# Designing a minibinder against small archaeal modifier protein 3

The target was small archaeal modifier protein 3 from Haloferax volcanii.

Target sequence: MELELRFFATFREVVGQKSIYWRVDDDATVGDVLRSLEAEYDGLAGRLIEDGEVKPHVNVLKNGREVVHLDGMATALDDGDAVSVFPPVAGG

Starting binder: MSEEAKREIYKLFLKAKSPEEAKKVKEEVIKKYGIRTLIKIFKELFPENFKDVDEIDDESELRDMVQVVVFGGFPPLKKVLANQ

The predicted pose of the binder on its target:
């Protein structure tokens, strides 16, 4: 399946694009995507995942819904899903 | 203008007594002000988070930014929503 990955703030600078299309296996989870991103982009390594979970204060949204309110790393994905990845909010 | 708008938004969230009411208030706030106006109101508080916002045309991306940065990041709203 193919996903749209969206990057914001400093993560956008690391990836070099605001969004990319990303192909994953049909049974992939949000966690699989985050692991692949850390492997592909050196600037993301260690910034998305901590102790097997989404790193504290990093926000990951599936189609506008925060994955912390879904199944976290185990959240299932469907073809055409949009996944947004935010670094910690600096102002607050 | 900006300070009055932030205060007005805060008062709307004080009326929400449940997660479902808070969701309706978020939608009402977005409808009343508009996504780009909300970003403009809060940009000075979150300059790094909104620094490239003019390059974003997709409204769903802008909505994600408002949800995370404004509703999840602005301390008065964060405090009110945490009590839901």
């Amino acid at each position: 399946m193919e996903l749209e990955l969206r990057f914001f703030a400093t993560f956008r600078e690391v990836v070099g694009q605001k969004s990319i299309y990303w192909r994953v296996d049909d049974d992939a989870t949000v966690g699989d995507v985050l692991r692949s991103l850390e492997a592909e982009y050196d600037g993301l390594a260690g910034r998305l995942i901590e102790d097997g979970e989404v790193k504290p204060h990093v926000n990951v949204l599936k189609n506008g819904r925060e994955v912390v309110h879904l199944d976290g790393m185990a959240t299932a994905l469907d073809d055409g899903d949009a996944v947004s990845v935010f670094p910690p909010v600096a102002g607050g | 203008m900006s300070e009055e708008a932030k205060r007005e938004i805060y008062k709307l969230f004080l009326k929400a007594k449940s997660p479902e009411e808070a969701k309706k208030v978020k939608e009402e706030v977005i409808k009343k002000y508009g996504i780009r106006t909300l970003i403009k109101i809060f940009k000075e508080l979150f300059p790094e988070n909104f620094k490239d916002v003019d390059e974003i045309d997709d409204e769903s991306e802008l909505r994600d930014m408002v949800q995370v940065v404004v509703f999840g990041g602005f301390p008065p709203l964060k405090k009110v929503l945490a009590n839901q």

All structures and outcomes came from comparing computed models, and none was measured.

## Helix 5 and the target's strands

The first variant combined M65Y and Q67N in binder helix 5, and its predicted engagement was comparable to that of the parent, the best design so far. Tyrosine lay against target F8 and F86 as methionine had, while position 67 traded a glancing contact with target E66 for a hydrogen bond to the backbone of target G64. Neither replacement was kept.

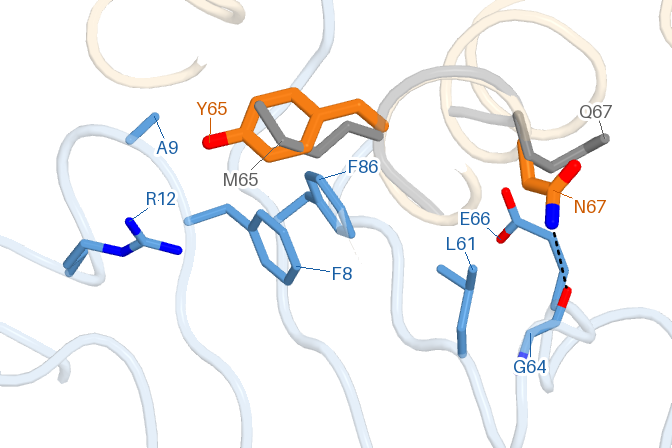
M65Y and Q67N near target F8, G64, E66 and F86, with old side chains gray, new ones orange and target residues blue. Dashes in these pictures mark polar contacts in a single prediction; the description keeps to bonds found in a majority of the models.

S60D gave an interface predicted to be worse than the parent's and was dropped. Serine had hydrogen-bonded to target R6. Aspartate might seem a natural partner for arginine, but the variant could not be placed reliably on the target, so the cause remained unclear.

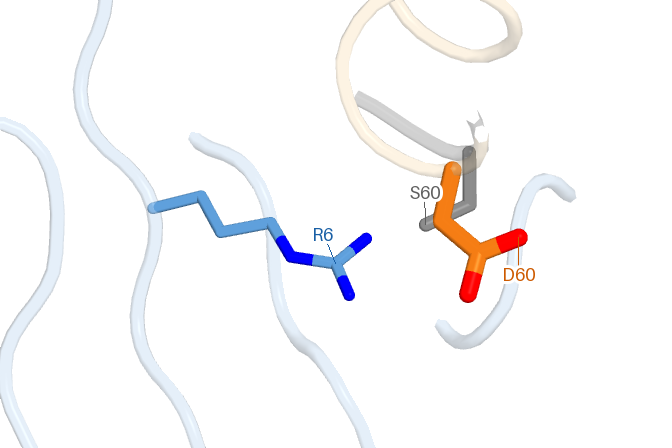
S60D beside target R6.

With E61M, predicted affinity far exceeded the parent's. Glutamate had formed salt bridges with target R12 and K18, but sat near the like charge of target E4. Methionine kept the packing against target R6 and added packing against F8 and K18. Covering an aromatic ring and removing repulsion probably outweighed the lost bridges. Binder N49 also gained hydrogen bonds to the target backbone at P88 and A90. This variant became the parent.

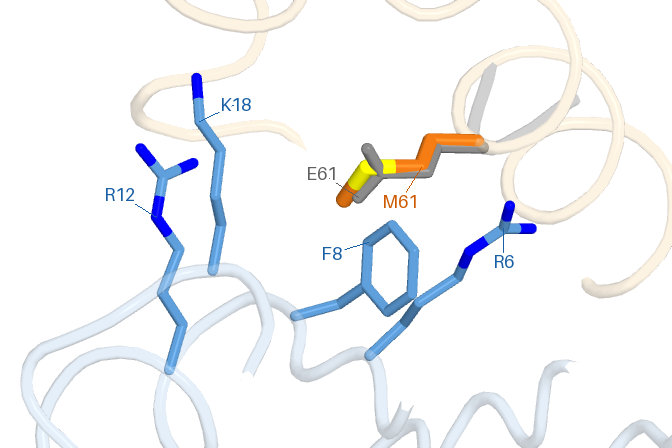
E61M among target R6, F8, R12 and K18.

## Helix 4 and target E13

K51H was predicted to make a slightly poorer binder and was set aside. Lysine's salt bridge with target E13 became a hydrogen bond, and histidine rested against target A9. Several neighbouring contacts shifted too, leaving no single explanation for the small decline.

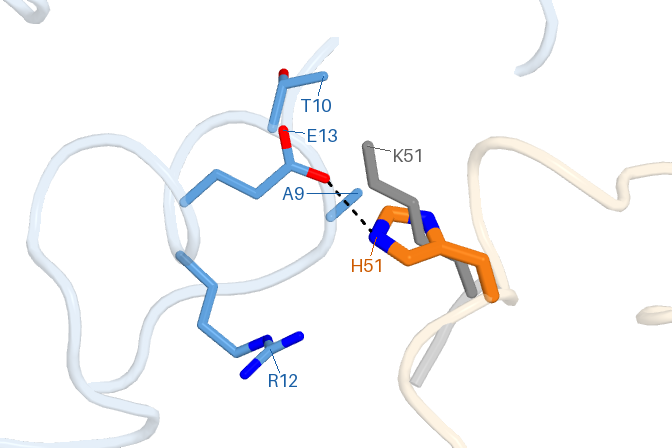
K51H near target A9 and E13.

## Along helix 5 and the preceding loop

Binder V68F sharply reduced modelled engagement and was rejected. Valine had nestled against target N59, L61 and F86. Phenylalanine lost L61 and reached toward target P87 and V89, suggesting that the ring was too large for the original site.

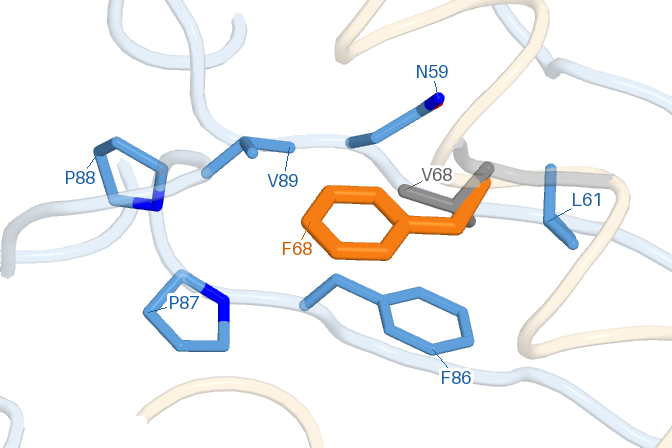
V68F among target N59, L61, F86, P87 and V89.

The computed interface for S60Q was worse, so serine stayed. Glutamine only grazed target R6 and G64, and R6 lost both its hydrogen bond from position 60 and its salt bridge with binder D64. Together with S60D, this suggested that a small hydroxyl side chain suited the position.

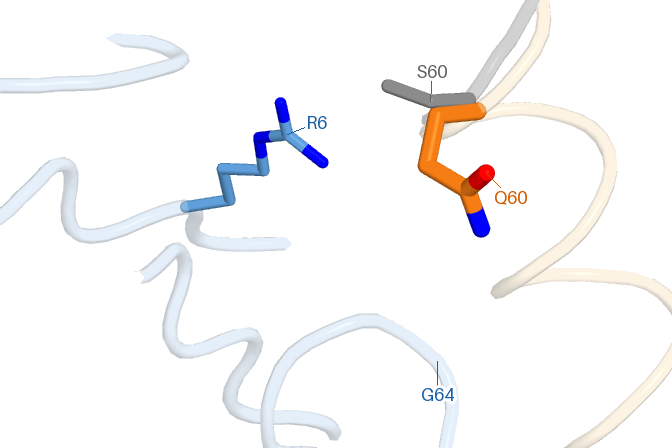
S60Q near target R6 and G64.

The expected affinity of M61Y trailed the parent's, and methionine was retained. Tyrosine still touched target R6, F8 and K18 and added hydrogen bonds to target E4 and S19, so its own contacts did not explain the decline. The rigid ring may have disturbed the nearby binder loop, where E55 lost a backbone hydrogen bond to target K18.

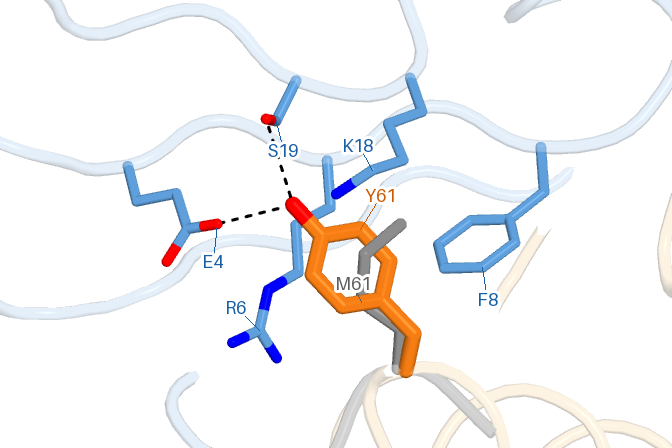
M61Y among target E4, R6, F8, K18 and S19.

Binder V68A was predicted to leave binding about unchanged and was not adopted. Alanine kept contact with target F86 but no longer reached N59 or L61. The position apparently tolerated losing bulk much better than gaining it.

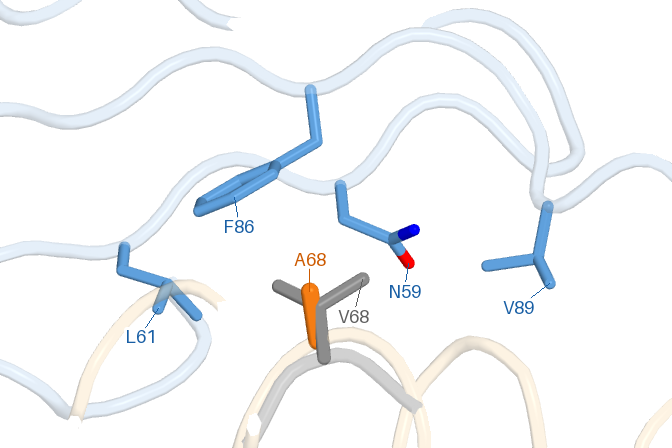
V68A near target N59, L61 and F86.

I56S in the loop and K79A in helix 5 together reduced predicted engagement, and both were discarded. Isoleucine had brushed target F8 and R12, whereas serine hydrogen-bonded to target K18, and binder E55 lost its links to R12 and K18. Position 79 had no lasting target contact in either form. Loop rearrangement was a plausible cause, but neither replacement was tested alone.

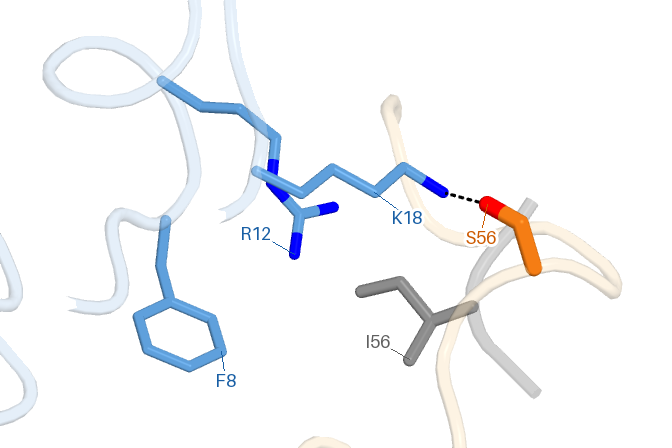
I56S near target F8, R12 and K18.

## Helix 4 between the target's helix and tail

N49Y gave a better modelled interface and became part of the parent. Asparagine had hydrogen-bonded to the target backbone at P88 and A90. Tyrosine instead bonded to the backbone of target P87 and lay across A9 and the stretch from F86 to V89. Its ring probably helped by covering this nonpolar surface while its hydroxyl preserved a polar link.

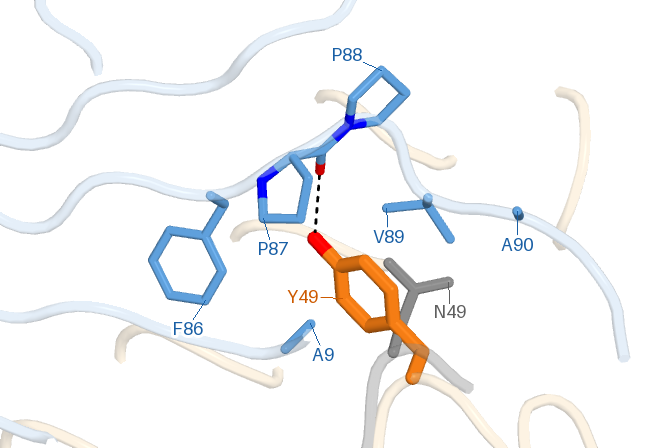
N49Y beside target A9 and F86 through A90.

K51H was tried on this new parent, and predicted affinity was about equal. A hydrogen bond again replaced the salt bridge to target E13, this time with packing against that residue. Lysine stayed, although both histidine variants suggested that the bridge was worth little more than these alternatives.

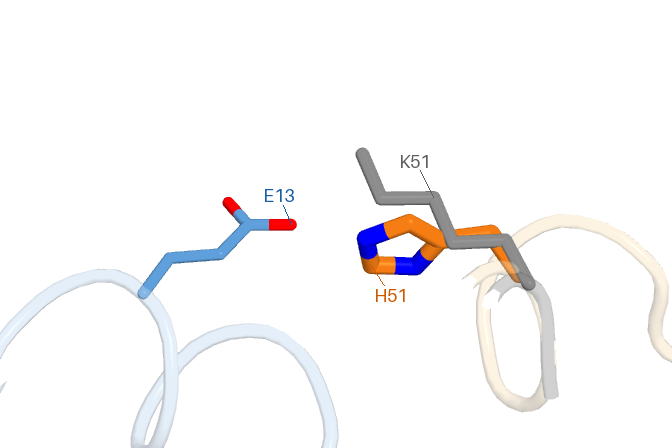
K51H beside target E13.

Y49V was predicted to make a poorer binder and was dropped. Of tyrosine's partners, valine reached only target V89, and its side chain could form no hydrogen bond. Nonpolar character alone seemed insufficient where both asparagine and tyrosine had bonded to the target backbone.

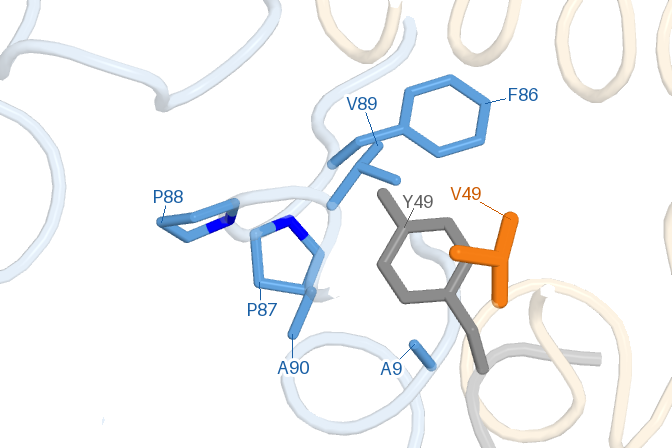
Y49V near target A9, F86, P87 and V89.

## Around target L61 and V89

A22G in helix 2 and Q67Y in helix 5 lowered computed engagement, and neither was kept. Tyrosine preserved glutamine's packing against target L61 but lost its contact and hydrogen bond with target E66. Position 22 made no persistent target contact, yet glycine can destabilize a helix, so either replacement could have been responsible.

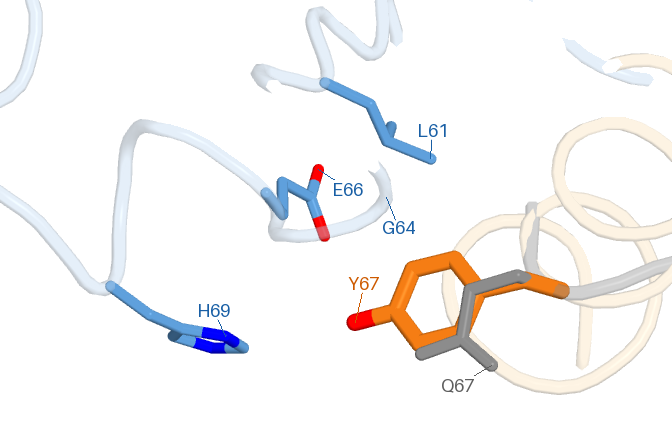
Q67Y near target L61 and E66.

With P47T and P76I, the predicted interface roughly matched the parent's, and both prolines stayed. Threonine in helix 4 just reached target G92, where proline had made no steady contact. Isoleucine in helix 5 met target V89 much as proline had.

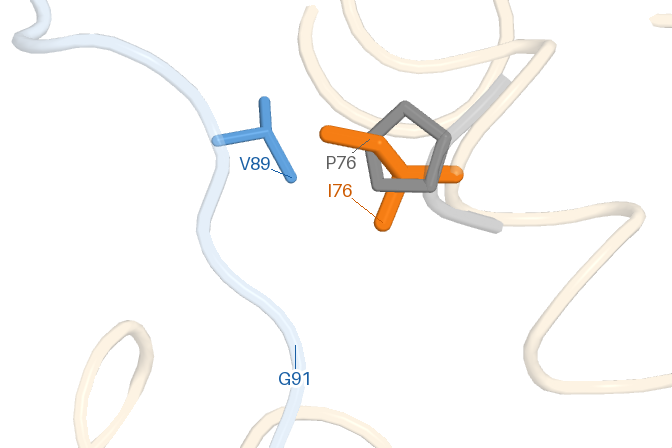
P76I near target V89 and G91.

The modelled affinity of D64K fell far below the parent's, and it was rejected. Aspartate had formed a salt bridge with target R6, hydrogen-bonded to S84 and rested against L61 and F86. The variant had no dependable bound arrangement, but placing a positive charge beside R6 probably turned attraction into repulsion.

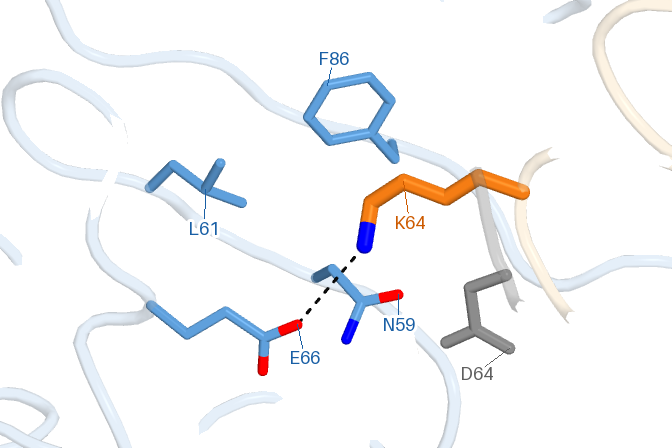
D64K near target N59, L61, E66 and F86, with the parent binder overlaid on the variant's pose.

## Helix 4 and the following loop

Y49N with E55D was predicted to make a better binder, and both were kept. Asparagine gave up tyrosine's broad packing and recovered its hydrogen bonds to the target backbone at P88 and A90. Aspartate retained glutamate's salt bridge with target R12 and backbone hydrogen bond to target K18, while binder D52 gained a backbone hydrogen bond to R12.

Because Y49N restored the starting residue, this variant differed from the earlier E61M parent only by E55D. The shorter acid therefore appeared helpful alongside N49, although its unchanged partners did not reveal why. D55 was never tested with Y49, so asparagine was not shown to be superior to tyrosine.

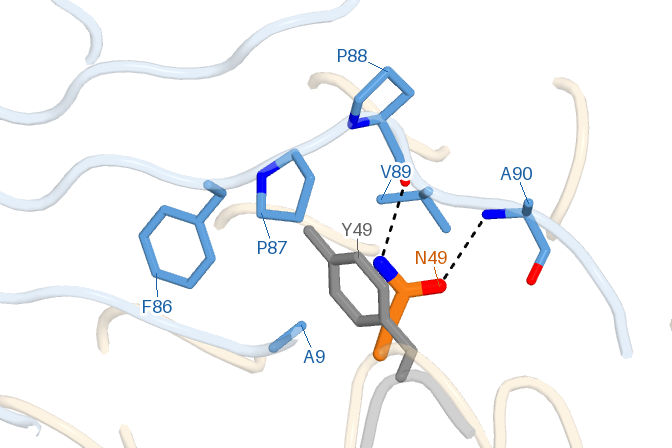
Y49N near target A9, F86, P88 and A90.

## The whole interface

This last variant was the best overall. It differed from the start by E55D and E61M and was predicted to bind far better, through a confidently modelled interface.

Final binder: MSEEAKREIYKLFLKAKSPEEAKKVKEEVIKKYGIRTLIKIFKELFPENFKDVDDIDDESMLRDMVQVVVFGGFPPLKKVLANQ

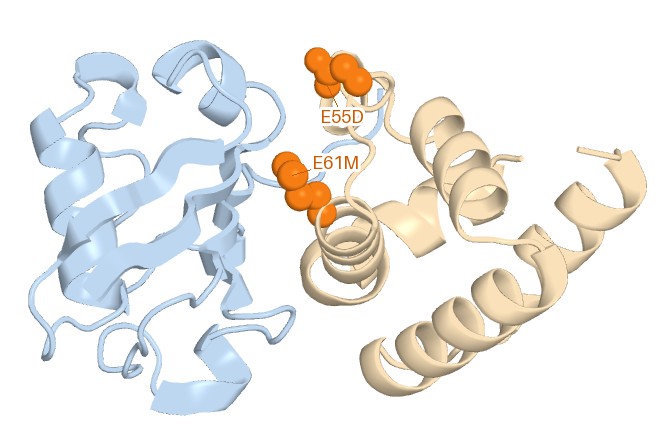
The final complex, with the target pale blue, the binder pale orange and the side chains changed by E55D and E61M as orange spheres.

The predictions favored a binder whose helix 5 covered target F8, L61 and F86. That meant flexible, nonpolar methionine at binder position 61, methionine or tyrosine at 65, and a small side chain such as valine or alanine at 68. Target R6 was best served by serine at 60 and aspartate at 64.

Around this core, the models favored aspartate at binder position 55, facing target R12 and K18, and asparagine or tyrosine at 49 to hydrogen-bond with the backbone of the target's tail. Binder positions 47, 51 and 76 were fairly tolerant of the replacements tried.

The clearest things to avoid in the binder, according to the predictions, were a positive charge at 64 and a bulky ring at 68, followed by aspartate or glutamine at 60, valine at 49 and tyrosine at 61. Glutamate at 61 also fared far worse than methionine, despite its salt bridges.